A nanobody against a DUF1795 protein

The target is a DUF1795 domain-containing protein from Deinococcus.

Target sequence: MNRLTLTLAALLTAGAAHAERVALPNLPVSVDAPSLLELNAGGISKLFPGVNRPEAVLLTGDQRVVMSFEWRPTSLRTTEVGTLVQQFPAVLRKQVPNLKSLTQGALQLNGTQWAQFVITAPGKTGDVRREMLVTSAGGRMLILTISGLATDYTKNLGTILAFRNSLKVN

Starting nanobody, numbered sequentially along the chain: QVQLVESGGGLVQAGGSLRLSCAASRSISSFVRIGWYRQAPGKQRELVADILFTGRLNYADSVKGRFTIARDNAKNTAYLQMNSLKPEDTAVYYCNAERFFGSDPNLWGQGTQVTVSS

Predicted complex (target, then binder):
């Protein structure tokens, strides 16, 4: 209740769909974000109350799918991104409780290579789907996580793919 | 829960050597990064050395040529070989590891005291 029941006006910077490309604050990333809702700092703190908070969080219009960006201080070179695809499927199989499925690969998105991991595992009210995209930005590890119930992910798939395919690292 | 257990600290005379070990409760190949920080009294904690998941190494300038970091994936252990020790190396040494998945990726050991006497 508390995580997604916060008033939209108090926690969002814009309520209208964007037709234009949006630069995400404090990140070297821009996206096309039509029909997405961007949380302000207060909303991010409430949805992610721990010490490791994402730099930016967007929601689908129905608020059922969460897209979060984490820009770690961890050094990562562009030449090392492919090594994640090779090594980390085994890591995720061990770390994700009750893992139902994992697929991995590499994506080229607007001139940047991203390691991709798609995970499905049981949650409290149904299966949860997470898509993790990882690349090097500014020599540091950049992680995008797209998360929601598998049924909500499917309902929003067109919006999610448009968002993901618009990612541009500057 | 993932745990990091350090050993190998102690008292040593200047010019001597110590080898620190960090045993992990799960595979160290699962960490994005594993390494060592140190903190002397009244000072900020500082990076000493680490190993990235690709095997890439990093050392603080103050320890280059004297310290060597290594890992043994089969034993789930990272090592810090410290040679030519100086009184300035006196500190609590902490193992640190970074997980890929999860909301709190940084893990810390309990720390082990290294004391270098003149």
């Amino acid at each position: 209740m508390n995580r997604l029941t916060l008033t939209l006006a108090a926690l969002l910077t814009a309520g209208a769909a964007h037709a234009e490309r949006v630069a995400l604050p404090n990140l070297p990333v821009s996206v096309d974000a039509p029909s997405l809702l961007e949380l302000n700092a207060g909303g991010i703190s409430k949805l992610f109350p721990g010490v490791n908070r994402p730099e930016a969080v967007l929601l689908t219009g129905d608020q059922r799918v969460v897209m979060s960006f984490e820009w770690r201080p961890t050094s990562l070179r562009t030449t090392e991104v492919g090594t994640l695809v090779q090594q980390f499927p085994a890591v995720l199989r061990k770390q994700v409780p009750n893992l139902k499925s994992l697929t991995q690969g590499a994506l080229q998105l607007n001139g940047t290579q991203w390691a991709q991991f798609v995970i499905t595992a049981p949650g409290k009210t149904g299966d949860v789907r997470r898509e993790m995209l990882v690349t090097s930005a500014g020599g540091r590890m950049l992680i995008l996580t797209i998360s929601g119930l598998a049924t909500d992910y499917t309902k929003n798939l067109g919006t999610i793919l448009a968002f993901r395919n618009s990612l541009k690292v500057n | 829960q993932v745990q990091l257990v350090e050993s190998g600290g102690g008292l040593v005379q200047a010019g001597g050597s110590l080898r620190l070990s960090c045993a992990a409760s799960r595979s160290i190949s699962s960490f994005v990064r594993i390494g060592w920080y140190r903190q002397a009294p009244g000072k900020q904690r500082e990076l000493v050395a680490d190993i990235l998941f690709t095997g890439r190494l990093n050392y603080a300038d103050s320890v280059k040529g004297r310290f060597t970091i290594a890992r043994d994936n089969a034993k789930n252990t990272a090592y810090l070989q410290m040679n030519s020790l100086k009184p300035e190396d006196t500190a609590v040494y902490y193992c640190n590891a970074e997980r890929f998945f999860g909301s709190d990726p940084n893990l810390w050991g309990q720390g082990t005291q290294v004391t270098v006497s003149s």

All structures and changes in binding described here are a computer model's predictions, not measurements.

The first mutant is Arg56Tyr, in CDR2 of the starting design, our initial reference. Arg56 forms a salt bridge with the target's Glu80, hydrogen bonds to its Ser75 and lies against its Arg77, despite their like charges. By the model, the mutant is much less likely to bind. No reliable pose emerges, so its contacts cannot be read. Tyrosine is uncharged, and the lost pairing with Glu80 is a likely cause.

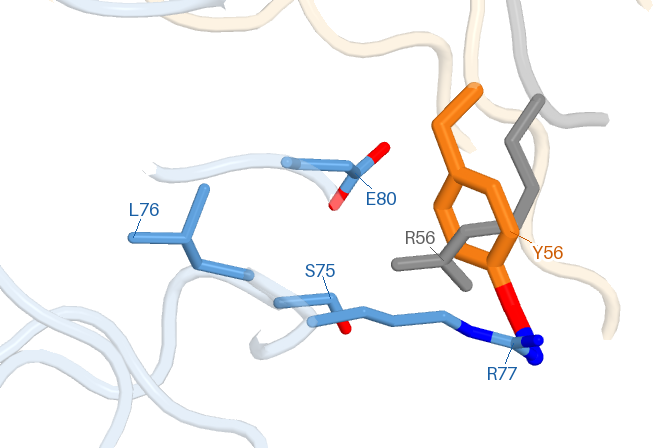
Arg56Tyr near the target's Ser75, Arg77 and Glu80, with the old side chain gray, the new one orange and target residues blue. Here and below, any dashes link polar atoms that lie close in one sampled model; the description keeps to bonds found in a majority of the models.

The next mutant combines Arg26Lys and Ser30Phe in CDR1 with Leu52Gln in CDR2. Arg26 has no stable contact, Ser30 rests on the target's Val91, and Leu52 only grazes the target's Thr74, Ser75 and Glu80. The predicted chance of binding stays about the same, and the reference is kept. Lys26 remains unengaged, Gln52 is still marginal, and Phe30 lies on the target's Lys94 instead of Val91, while the binder's Val32 loses the target's Met141. These peripheral positions seem tolerant, though opposing effects could cancel.

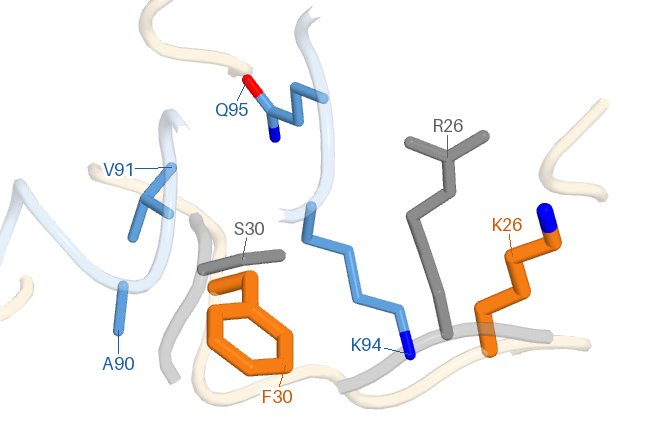
Ser30Phe and Arg26Lys, with the target's Val91, Lys94 and Gln95.

Glu98Ser alters CDR3, where the glutamate makes a salt bridge with the target's Arg72 and both hydrogen bonds to and leans on its Thr74. Binding becomes far less likely in the model. Ser98 only brushes Thr74 and has no link to Arg72. Serine can hydrogen bond, but it probably lacks the reach and charge needed here.

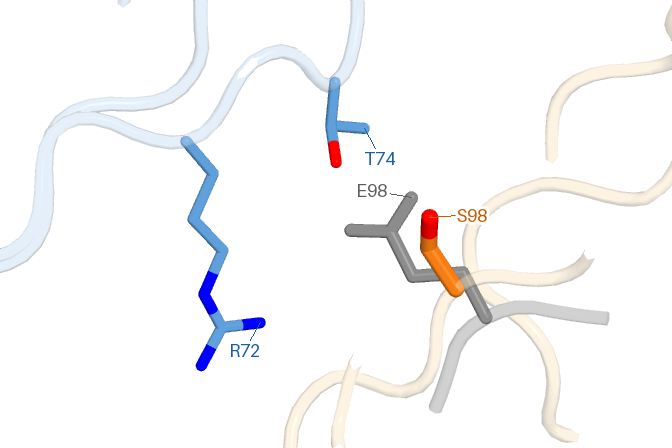
Glu98Ser beside the target's Arg72 and Thr74.

Now take Ser30His, Glu98Ala and Phe100Met together. In the reference, Ser30 touches the target's Val91 and Glu98 holds its Arg72 and Thr74. Phe100, in CDR3, sits among the target's hydrophobic Phe88, Leu92, Phe117, Met132 and Val134, with a backbone hydrogen bond to Arg72. The model finds this mutant much less likely to bind. His30 adds the target's Lys94, and Met100 keeps the backbone bond and part of the hydrophobic patch, but Ala98 hardly reaches Thr74 and has no salt bridge. Given the serine result, losing Glu98 may be explanation enough, so we cannot judge the other two mutations.

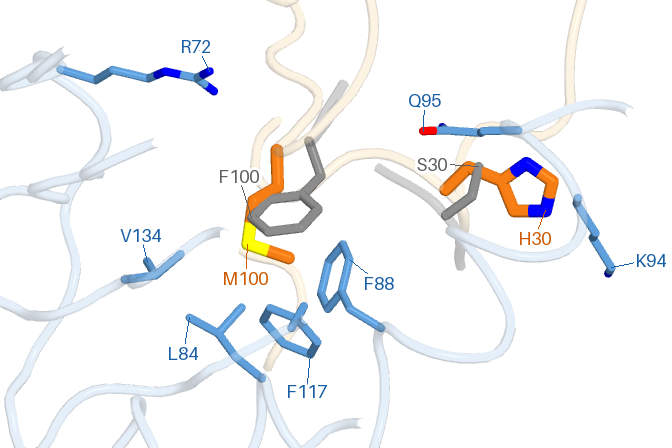
Phe100Met and Ser30His, with target residues including Phe88, Lys94, Phe117 and Val134.

Val32Phe enlarges a CDR1 side chain that nestles against the target's Phe88 and Met141. This mutant is predicted to be less likely to bind. Phe32 keeps both partners and adds the target's Thr74 and Leu84. In CDR2, however, Phe53 comes away from the target's Leu76 and Thr83, and Thr54 loses its hydrogen bond to the target's Glu80. The ring appears to gain its contacts by displacing a neighbouring loop.

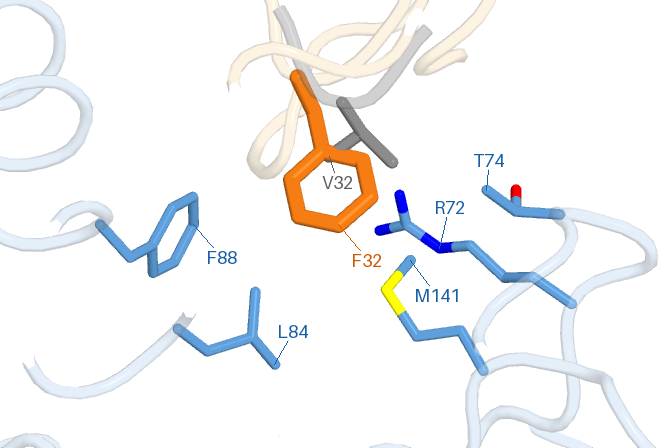
Val32Phe among the target's Thr74, Leu84, Phe88 and Met141.

Arg56Asn puts a short amide in place of the arginine that meets the target's Ser75, Arg77 and Glu80. The modelled likelihood of binding drops sharply. As with tyrosine, there is no dependable pose. Since a small polar residue and a large aromatic one both fare badly, arginine's combination of length and positive charge is probably what matters.

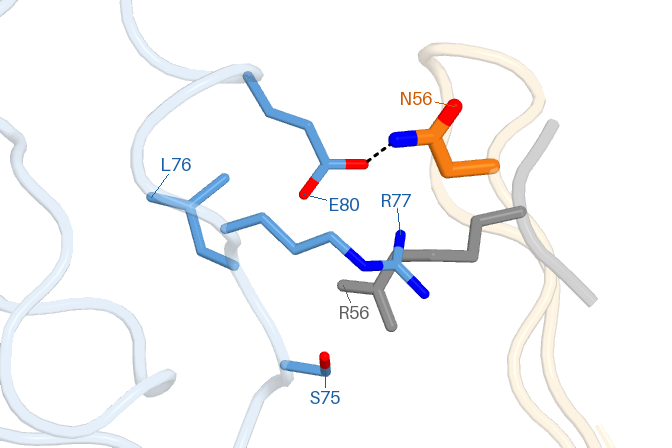
Arg56Asn near the target's Ser75, Arg77 and Glu80.

Phe31Leu in CDR1 comes with Phe100Lys and Pro105Asp in CDR3. Phe31 has no lasting contact, Phe100 occupies the hydrophobic patch around the target's Phe88, and Pro105 rests against the target's Asn52 and Arg72. Together the mutations make binding much less likely, by the model, which cannot settle on a pose. Burying lysine's charge among nonpolar residues would be costly, and removing proline may loosen the loop, but the effects cannot be separated.

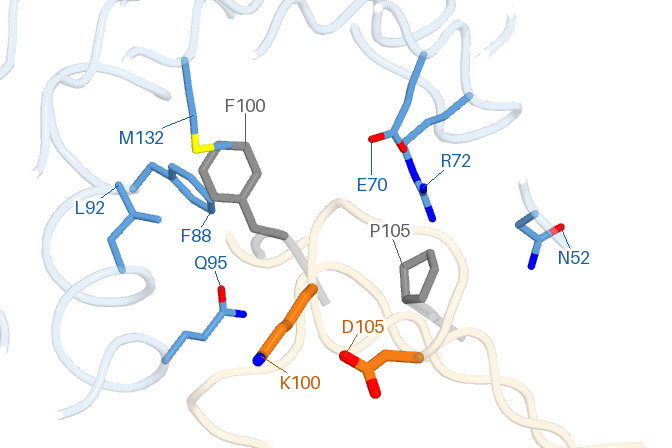
Phe100Lys and Pro105Asp, with target residues including Asn52, Arg72, Phe88 and Leu92.

Arg26Gln removes a positive charge from a CDR1 position with no regular partner on the target. The model rates the mutant more likely to bind, and it becomes the reference. Gln26 just grazes the target's Gln95, and the binder's Arg33 now lies against the target's Thr74. These small differences do not clearly explain the gain.

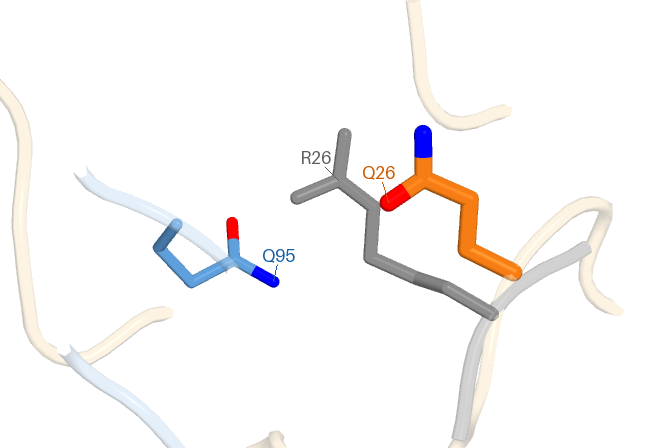
Arg26Gln with the target's Gln95.

On this new reference, Phe53Met replaces the CDR2 ring that covers the target's Leu76, Thr83, Leu84 and Phe88. Binding is now less likely, according to the model. Met53 keeps Leu84 and Phe88 and picks up Gln87, but loses Leu76 and Thr83. CDR1 also shifts, gaining hydrogen bonds to the target's Lys94 and Gln95 while giving up its Val91, Phe88 and Thr74. A flexible chain, though hydrophobic, seems to fill this surface less well than a broad ring.

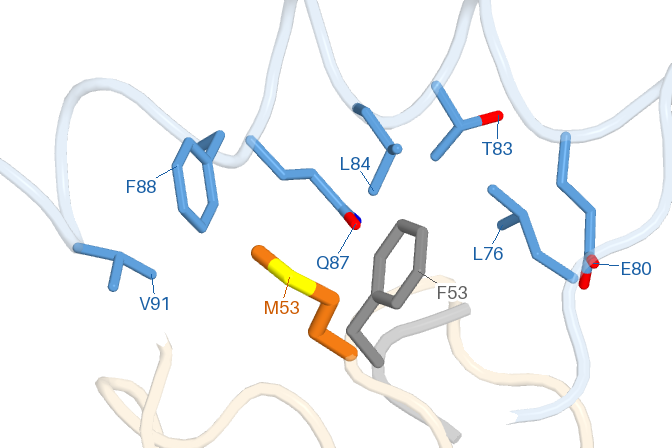
Phe53Met with target residues including Leu76, Thr83, Leu84, Gln87 and Phe88.

The next mutant carries Leu52Ser, Phe100Ile and Asp104Ser. Leu52 skims the target's Thr74, Ser75 and Glu80, Phe100 fills its hydrophobic patch, and Asp104, in CDR3, brushes its Asn52. The predicted likelihood of binding rises, and all three mutations join Gln26 in the reference. The two serines make little or no contact. Ile100 keeps the backbone bond to the target's Arg72 and touches its Phe88 and Met141. The binder's Phe101 trades the target's Val96 and Ile119 for Phe88 and a backbone hydrogen bond to Gln95, and the binder's Arg56 fits more closely against Glu80. A smaller residue at position 100 may let CDR3 settle differently, but no single mutation can take the credit.

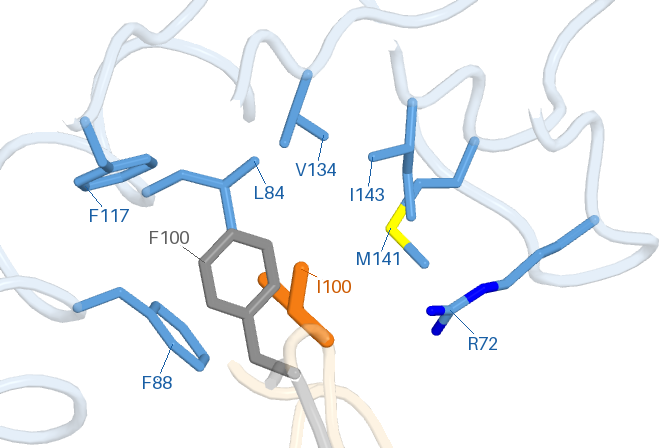
Phe100Ile with target residues including Arg72, Phe88 and Met141.

Phe53Met is then made in this background, where the ring still spans the target's Leu76, Thr83, Leu84 and Phe88. This time the model judges binding far less likely. Met53 again gains Gln87 at the expense of Leu76 and Thr83. The binder's Arg33, Arg56 and Phe101 also lose packing against the target's Thr74, Glu80 and Phe88, respectively, which suggests that the ring helps seat the whole interface.

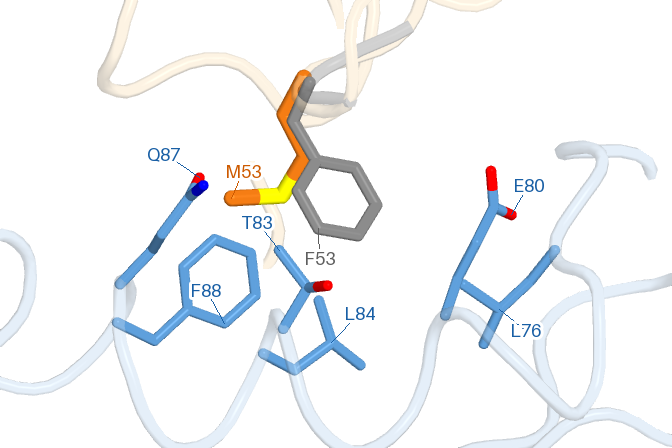
Phe53Met beside the target's Leu76, Glu80, Thr83, Leu84 and Phe88.

Phe53Thr, Arg56Trp and Ile100Thr together change the ring on the target's Leu84 and Phe88, the salt bridge to its Glu80, and the side chain against its Phe88 and Met141. The result is a design much less likely to bind, by the model, with no trustworthy pose. Threonine offers less nonpolar surface at both sites, and tryptophan has no charge, so any of the three could contribute.

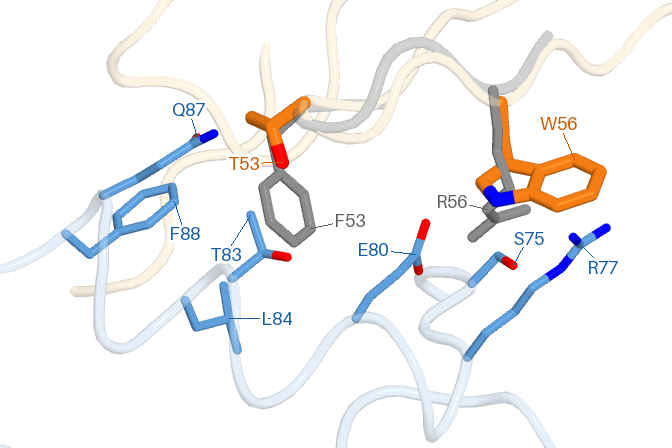
Arg56Trp and Phe53Thr, laid onto the reference's pose, with target residues including Arg77, Glu80, Leu84 and Phe88.

Arg56Tyr returns on the current reference, whose arginine engages the target's Ser75, Arg77 and Glu80. The modelled chance of binding again falls steeply. Here there is a pose to inspect, and Tyr56 keeps only the contact with Arg77. The binder's Ser52 now hydrogen bonds to Glu80, but a neutral hydroxyl apparently cannot make up for the salt bridge and the bond to Ser75.

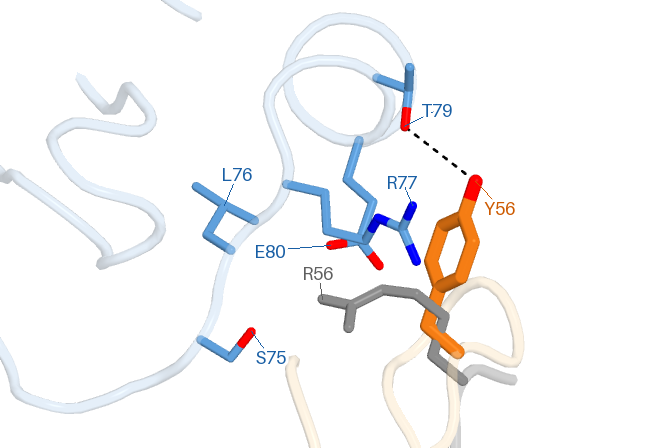
Arg56Tyr with the target's Ser75, Arg77 and Glu80.

Val32Leu, Glu98Leu and Ile100Leu introduce leucines where Val32 touches the target's Met141, Glu98 holds its Arg72 and Thr74, and Ile100 meets its Phe88 and Met141. The model makes this mutant far less likely to bind. Leu32 adds the target's Phe88 and Leu100 its Met132, but Leu98 only rests on Thr74, without the salt bridge or hydrogen bond. The binder's Pro105 also leaves Arg72, and Phe101 loses its bond to the target's Gln95. Losing Glu98 is again the likeliest cause, and extra hydrophobic contact does not compensate.

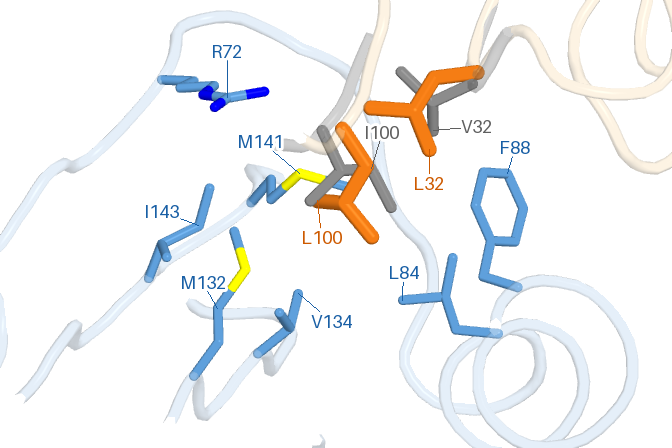
Ile100Leu and Val32Leu, with target residues including Phe88, Met132 and Met141.

Gly102Val adds a side chain at a CDR3 position that scarcely meets the target's Gln95. The mutant is about as likely to bind as the reference, by the model, and is not carried forward. Val102 grazes the target's Arg72 and Gln95. The binder's Ile100 gains the target's Val134 while Phe101 loses its backbone bond to Gln95, plausibly an even exchange.

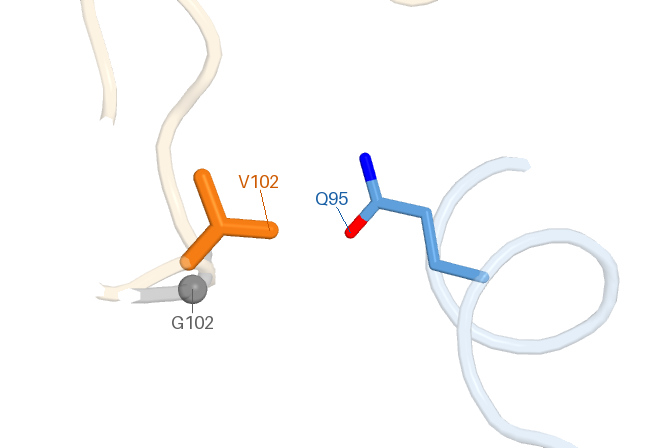
Gly102Val with the target's Gln95.

The best design overall carries Arg26Gln, Leu52Ser, Phe100Ile and Asp104Ser. It has a confidently predicted interface and is more likely to bind, by the model, than the starting nanobody.

Its sequence is: QVQLVESGGGLVQAGGSLRLSCAASQSISSFVRIGWYRQAPGKQRELVADISFTGRLNYADSVKGRFTIARDNAKNTAYLQMNSLKPEDTAVYYCNAERIFGSSPNLWGQGTQVTVSS

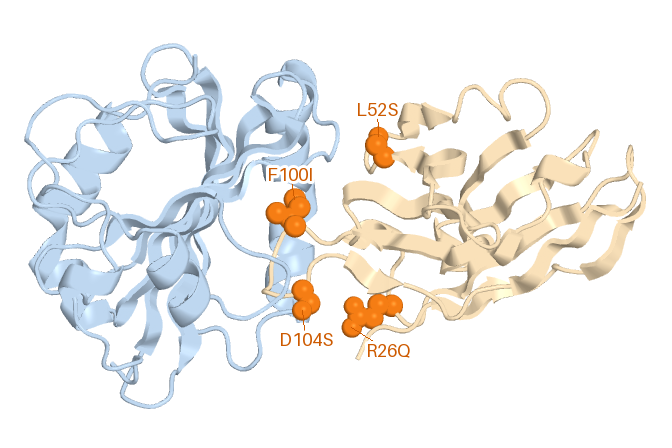
The final complex, with the target pale blue, the binder pale orange and the side chains that differ from the start as orange spheres.

For this target, the predictions favor hydrophobic packing around its Phe88, flanked by two salt bridges. The binder needs a long, positive Arg56 for the target's Glu80 and Ser75, and a negative Glu98 for the target's Arg72 and Thr74. They favor an aromatic ring at binder position 53, over the target's Leu76, Thr83, Leu84 and Phe88, and a compact valine at 32. Position 100 accommodates phenylalanine or, in the best design, isoleucine. Beside it, Phe101 covers the target's Phe88, Leu92, Phe117 and Met132, though its importance is untested.

Peripheral binder positions such as 26, 52, 102 and 104 leave more room for change, with a predicted preference for glutamine over arginine at 26. The model argues against neutralizing either salt bridge, replacing the ring at 53 or crowding position 32, and less certainly against polar or charged residues at 100. Added contacts do not improve the predictions when they come at the cost of these anchors.